An arginine flanked by a phenylalanine, a proline and a valine marked this site, placing a positive charge amid nonpolar side chains. The target was a bacterial SUF system NifU family Fe-S cluster assembly protein, and the binder was a 68-residue helical miniprotein. All structures and effects described here came from computational prediction and interface scoring, not from experiment.

Target: MNMGGLSGLDDLNEMYESIILDHYRNPRKSEKIENSDFEINVNNPFCGDELFIQLKINEGIVDDLSISGNGCAISQSSGSLLAESIQNLNKDQILILITNVRKMMKDEDISEEDRDSLGDIEALEGVKKFPVRIKCALLGWAGLEDLIKDKMTS

Starting binder: MSTEEKMQRVYNAVREAVREIRNEDELAAAIRDGHEFAKSLAEGDDRLYLRLDLFASYLFEEMWREQQ

Folding the sequences together gives this model.
């Protein structure tokens, strides 16, 4: 059998691998907050990942948040990237971001402007080479989408 | 143990595990065990952990698909 290298992350470039590792080692907004307005616990039984999302909303804007949990490096780093990206966004901005991440993971067309808005989130694109791990990458994003569609008013 | 030897151990472990997988629930359990196995082999090297973990995922998908 050809044991080829770990081609996905190396082929993407070392910058994307380093972004994933940074967020795994140093998760952003990972301490639970008191007095959150909305919260959701999500899990992926396929990979055993769990994330707990808390939002504090002020005048339709994410004022503070926490994303914490346990799981594989992919789900944890993706949750950290998500947490870093939604501070000070309103519901519509968050939904657009989530839509663009889903499109990226499904190889669907997104505008150059929308792709540029992803920033470091683009590091997750390499996970597409491991289809079973796409659910890990999307866990936090899907959970946040459910939470804001159900609870957050524009 | 070299990185290549650790990759071979991941390969052997996944091959053995896939032989006993009969449904998606058992596949999910095996993948979860794979995360911990990769972490143990990496011995605190997070970059190696990520690489071994993703390598195991690649192997599970390829070998499980061949059995379907």
């Amino acid at each position: 059998m050809n044991m080829g290298g770990l081609s996905g992350l190396d082929d993407l470039n070392e910058m994307y691998e380093s972004i994933i590792l940074d967020h795994y080692r140093n998760p952003r907004k990972s301490e639970k907050i008191e007095n959150s307005d909305f919260e959701i616990n999500v899990n992926n039984p396929f990979c055993g990942d769990e994330l707990f999302i808390q939002l504090k909303i002020n005048e339709g804007i994410v004022d503070d948040l926490s994303i914490s949990g346990n799981g594989c490096a992919i789900s944890q780093s993706s949750g950290s990237l998500l947490a870093e990206s939604i501070q000070n966004l309103n519901k519509d901005q968050i939904l657009i971001l989530i839509t663009n991440v889903r499109k990226m993971m499904k190889d669907e067309d997104i505008s150059e402007e929308d792709r540029d808005s992803l920033g470091d989130i683009e590091a997750l694109e390499g996970v597409k080479k491991f289809p079973v791990r796409i659910k890990c990458a999307l866990l936090g994003w899907a959970g946040l989408e459910d939470l804001i569609k159900d609870k957050m008013t524009s | 143990m070299s990185t290549e030897e650790k990759m071979q151990r991941v390969y052997n472990a996944v091959r053995e595990a896939v032989r006993e997988i009969r449904n998606e629930d058992e596949l999910a359990a095996a993948i979860r065990d794979g995360h911990e196995f990769a972490k143990s082999l990496a011995e605190g090297d997070d970059r190696l952990y990520l690489r071994l973990d993703l390598f195991a995922s690649y192997l599970f998908e390829e070998m499980w698909r061949e059995q379907q």

Each variant was compared with the parent sequence, meaning the best design up to that point.

## Variant 1: K39E and L50M

Binder K39, in helix 2, grazed target Y24, while L50, in helix 3, packed against target I20 and L21. Given K39E and L50M, the binder was predicted to bind much worse. M50 kept those contacts and reached target E17, but binder D46 lost target Y24, and binder Y58 lost target F130. E39 made no stable contact, and its added negative charge may have suited the acidic target poorly.

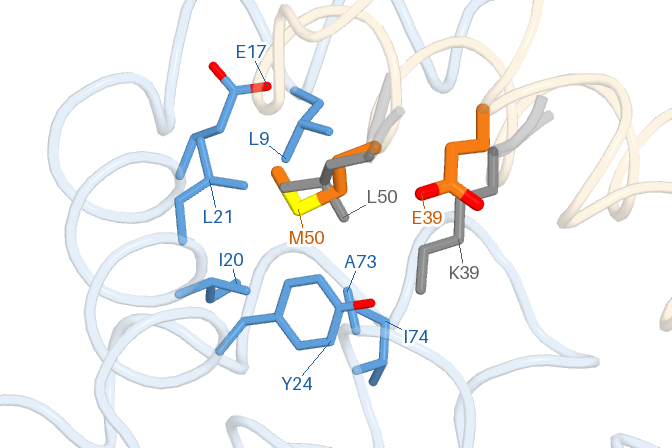
L50M and K39E near target I20, L21 and Y24, with old side chains gray, new ones orange and target residues blue. Only one of the repeated predictions is pictured each time, with dashes for its possible hydrogen bonds; only those that persist from model to model count as bonds in the text.

## Variant 2: F55L

Binder F55, in helix 3, lay against target loop residues M3 and L6. Against the parent sequence, F55L was predicted to make a better binder, and it was carried forward. L55 only brushed target L9, so added contact did not explain the gain. The smaller side chain may have accommodated the loop more easily.

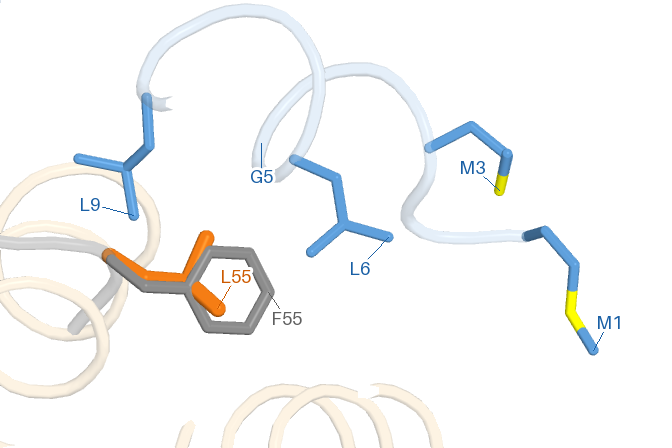
F55L beside target M3, L6 and L9.

## Variant 3: D33G and S57V

Binder D33 had no stable target contact, whereas S57 packed against and hydrogen-bonded to target R133. According to the model, D33G with S57V likely diminished binding greatly. No reliable complex emerged. Glycine could have destabilized helix 2, or branched valine could have crowded the arginine.

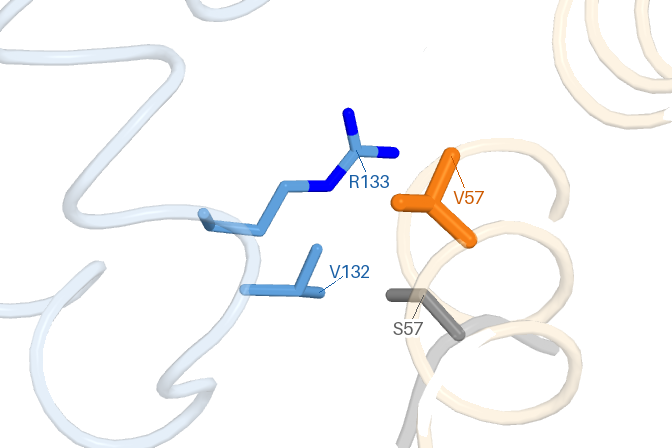
S57V beside target V132 and R133.

## Variant 4: Y11T and L54R

Binder Y11, in helix 1, made no lasting contact in this parent, while L54 nestled among target I74, F130 and R133. Y11T with L54R was likely very detrimental to predicted binding. The binder could not be placed confidently, plausibly because a positive charge had entered a largely nonpolar pocket beside another arginine.

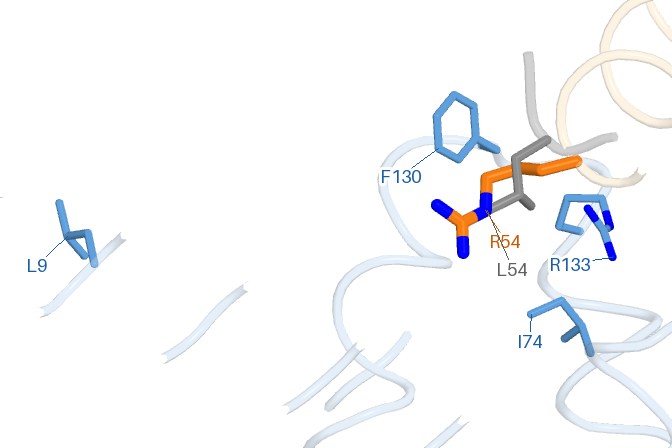
L54R among target I74, F130 and R133.

## Variant 5: M7R and Y58A

Binder M7, in helix 1, touched target L6, and Y58 touched target F130. With M7R and Y58A, the binder was expected to bind about as well, so the parent stayed. R7 formed a salt bridge with target D10, and A58 contacted target L9 and F130. Either both substitutions mattered little or their effects cancelled.

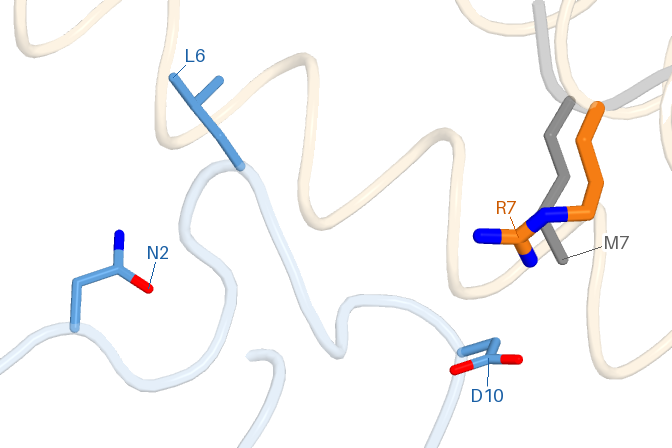
M7R near target L6 and D10.

## Variant 6: R47D and L55H

Binder R47 packed against target E17 and L21 and formed a salt bridge with E17, while L55 skimmed target L9. R47D with L55H was predicted to leave a far poorer binder than the parent. No dependable binding arrangement was found. Aspartate may have repelled target E17, and histidine may have been too polar for the loop.

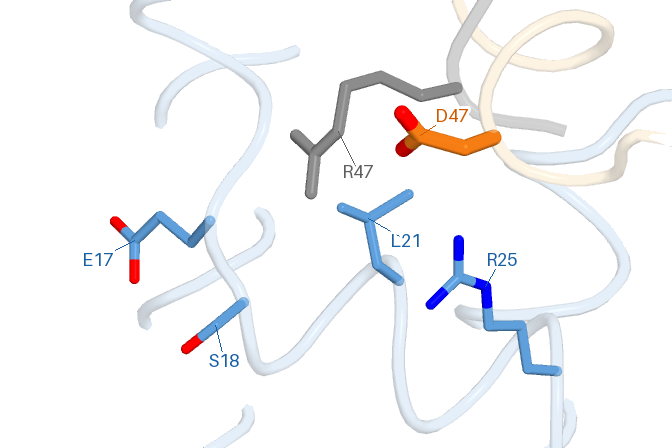
R47D near target E17, L21 and R25.

## Variant 7: E61R

Binder E61, late in helix 3, rested on target P131. The model indicated that E61R likely weakened binding sharply. R61 shifted to target V132, and binder Y58 lost target F130, suggesting that in this parent the arginine disturbed neighboring packing.

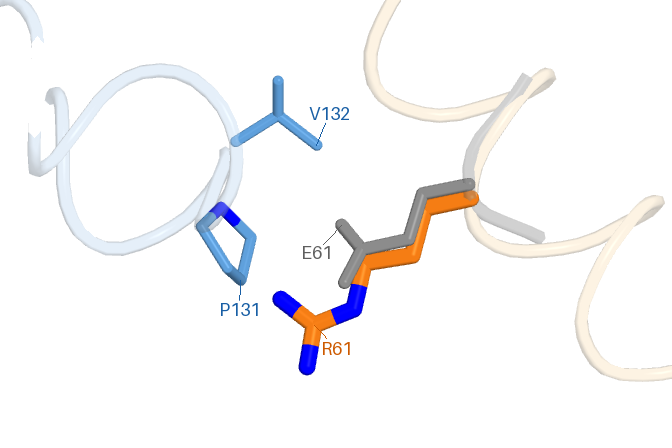
E61R beside target P131 and V132.

## Variant 8: R51L and L54V

Binder R51 touched target L9 and formed a salt bridge with target E17, while L54 contacted target I74, F130 and R133. Relative to the parent, R51L with L54V was predicted to be highly detrimental. The modelled placement became uncertain. Leucine could not supply the salt bridge, and valine may have underfilled the pocket.

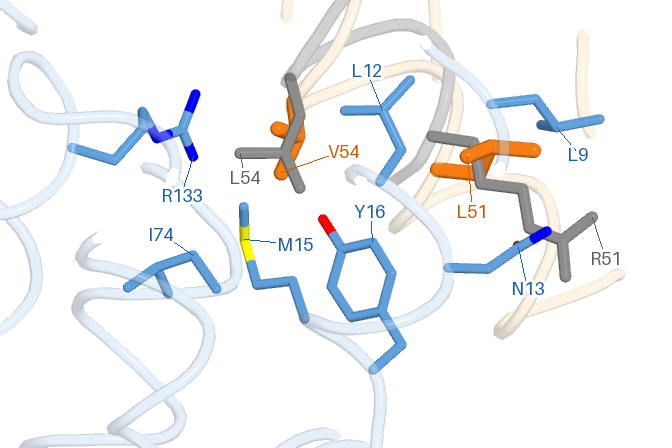
L54V and R51L near target L9, L12, I74 and R133.

## Variant 9: Y11H and A28M

Binder Y11 lacked a stable contact, and A28, in helix 2, packed against target F46. Given Y11H and A28M, the binder was expected to bind much as before, and neither was kept. H11 hydrogen-bonded to target N2 and touched target M3. M28 still met target F46, suggesting room for a longer side chain.

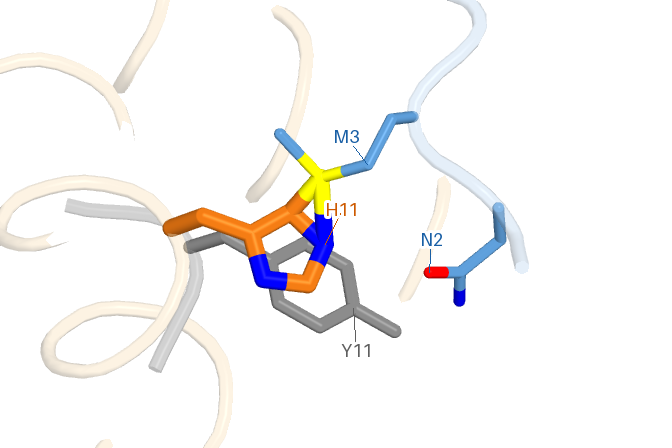
Y11H beside target N2 and M3.

## Variant 10: Y11F and R51Q

Binder Y11 had no persistent partner, while R51 contacted target L9 and paired with target E17. Against the parent, Y11F with R51Q was predicted to give a much poorer binder. F11 also made no stable contact, and Q51 retained only a hydrogen bond to target E17. Losing the charge pair was the likelier cause.

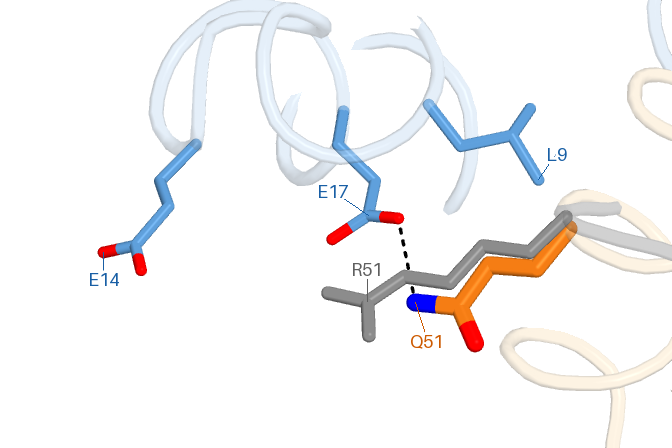
R51Q near target L9 and E17.

## Variant 11: Y11H and D53I

Binder Y11 sat without a firm contact, and D53 formed a salt bridge with target R133. By the model's account, Y11H with D53I likely reduced binding severely. H11 found no partner, and I53 merely grazed target C72, A73 and R133. Binder L54 and S57 stopped packing against that arginine, although binder H35 gained a hydrogen bond to it. The aspartate had probably helped position it.

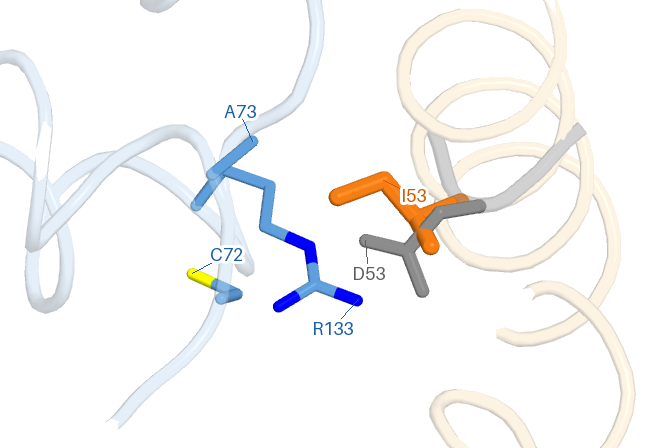
D53I beside target C72, A73 and R133.

## Variant 12: M7R and H35N

Binder M7 touched target L6, while H35, in helix 2, packed against target C47 and hydrogen-bonded to its backbone. M7R with H35N was predicted to benefit binding, and both entered the parent sequence. R7 formed a salt bridge with target D11, and N35 lightly touched target C72 and R133. Binder S57 lost its hydrogen bond, but binder L50, S57 and Y58 gained packing on target I74, V132 and L9, respectively. Helix 3 may have settled more closely, though neither substitution could be credited alone.

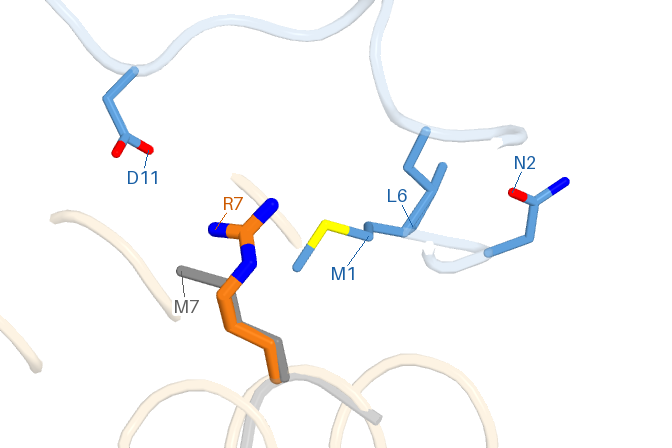
M7R near target L6 and D11.

## Variant 13: R47A and E61Q

Binder R47 paired with target E17 and touched target L21, while E61 lay on target P131 and V132. With R47A and E61Q, the binder was expected to bind about equally well, and the parent was retained. A47 barely reached target L21 and R25. Q61 kept its packing and hydrogen-bonded to the backbone of target V132. Either this compensated, or the lost salt bridge was dispensable while binder R51 remained.

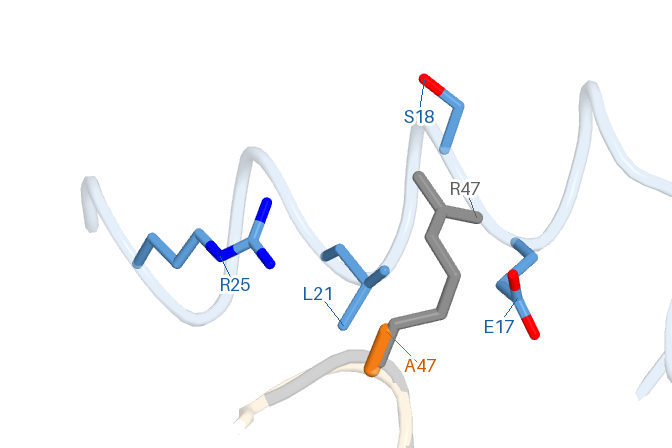
R47A near target E17, L21 and R25.

## Variant 14: L27Y and E61R

Binder L27, in helix 2, packed against target F46, and E61 against target P131 and V132. Compared with the parent, L27Y with E61R was predicted to yield a better binder, and both were adopted. The new side chains kept the same partners, and binder N35 gained packing on target C72. Aromatic contact with target F46 may have helped. Since E61R alone had fared badly earlier, its effect apparently depended on the surrounding sequence.

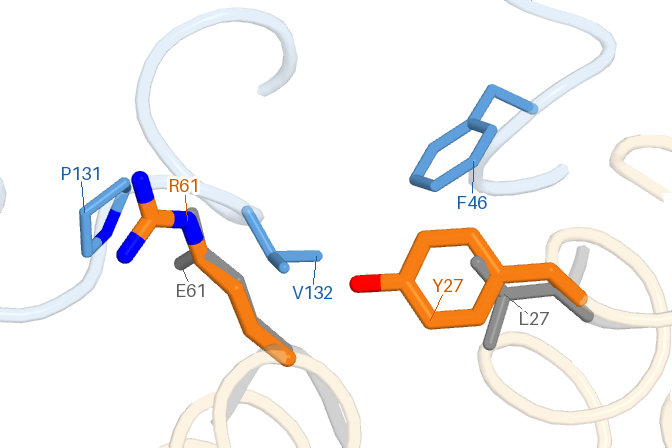
E61R and L27Y beside target F46, P131 and V132.

## Variant 15: L54W and S57T

Binder L54 contacted target L12, I74, F130 and R133, and S57 contacted target V132 and R133. The model suggested that L54W with S57T greatly diminished binding. W54 left target I74 and R133 and reached target D10, G126 and V127, while T57 hydrogen-bonded to R133. Binder Y27 and I31 both lost target F46. The added bulk probably shifted the binder across the site.

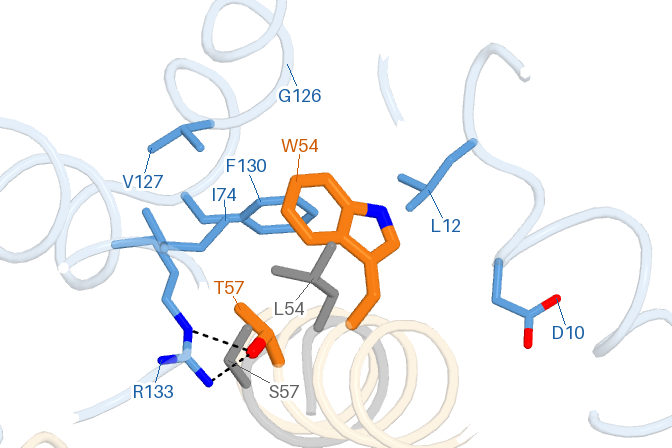
L54W and S57T near target I74, V127, F130 and R133.

## Variant 16: D53N and S57L

Binder D53 formed a salt bridge with target R133, and S57 packed against target V132 and R133. Relative to the parent, D53N with S57L was predicted to be strongly detrimental. No credible complex was obtained. Lost charge pairing, crowding around the arginine, or both could have been responsible.

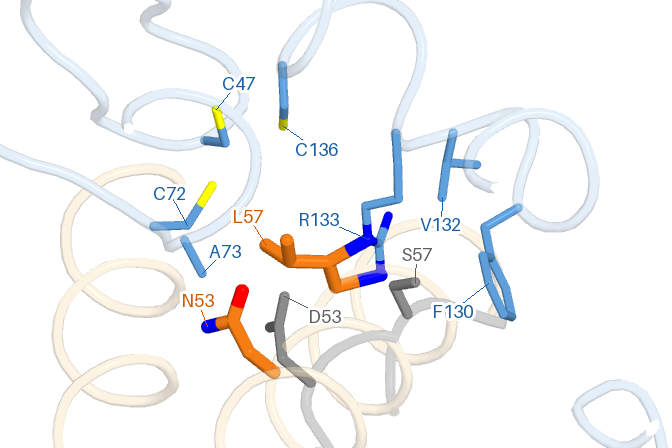
S57L and D53N near target C72, V132 and R133.

## Variant 17: Y27F

Binder Y27 rested against target F46. Given Y27F, the binder was expected to bind essentially no differently, so tyrosine stayed. F27 moved to target V132, and binder I31 lost target F46. The hydroxyl appeared unnecessary, perhaps because either nonpolar neighbor could accommodate the ring.

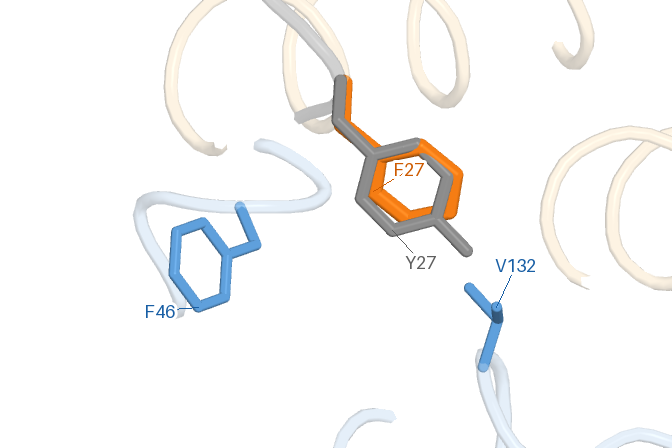
Y27F near target F46 and V132.

## Variant 18: Y11M and K39R

Binder Y11 now touched target M3, and K39 grazed target Y24. Against the parent, Y11M with K39R was predicted to leave binding about unchanged, and neither was adopted. M11 packed against target M3 and L6, and R39 hydrogen-bonded to target Y24. These peripheral contacts apparently added little.

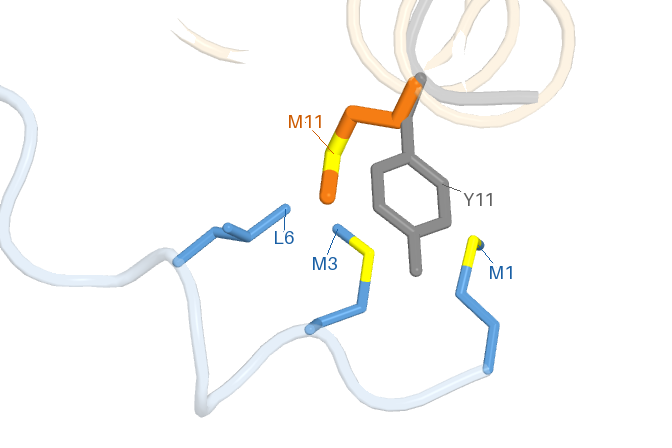
Y11M beside target M1, M3 and L6.

## What the predictions favored

The best design carried M7R, L27Y, H35N, F55L and E61R. Its interface was modelled confidently, and it was predicted to bind far better than the starting binder.

Final binder: MSTEEKRQRVYNAVREAVREIRNEDEYAAAIRDGNEFAKSLAEGDDRLYLRLDLLASYLFREMWREQQ

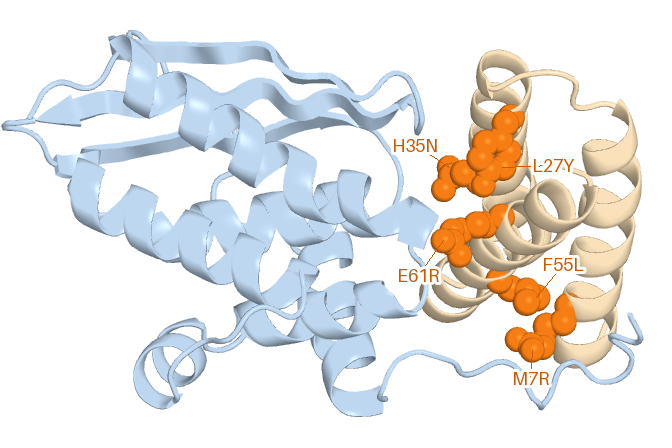
The final complex, with the target pale blue, the binder pale orange and side chains that differ from the start as orange spheres.

The predictions favored a binder whose helix 3 surrounded target R133, with an acid at position 53, a medium-sized nonpolar leucine at 54 and a small serine at 57. They also favored arginine at binder position 51, facing target E17. Every variant altering these positions fared much worse, although each carried a second substitution.

Around this core, the favored design placed nonpolar or aromatic side chains at binder positions 27, 28 and 31 against target F46. Binder R32 hydrogen-bonded to that loop's backbone, binder D46 paired with target R25, and binder L50 covered target L21 and I74. Leucine was preferred to phenylalanine at binder position 55, whereas R7, N35, Y27 and R61 improved the predictions only as tested in pairs. Binder position 11 tolerated varied side chains.

The predictions argued against neutralizing binder D53 or R51, changing the size or charge of L54, enlarging S57, or placing acids at binder positions 39 and 47. New contacts elsewhere did not make up for a disturbed core.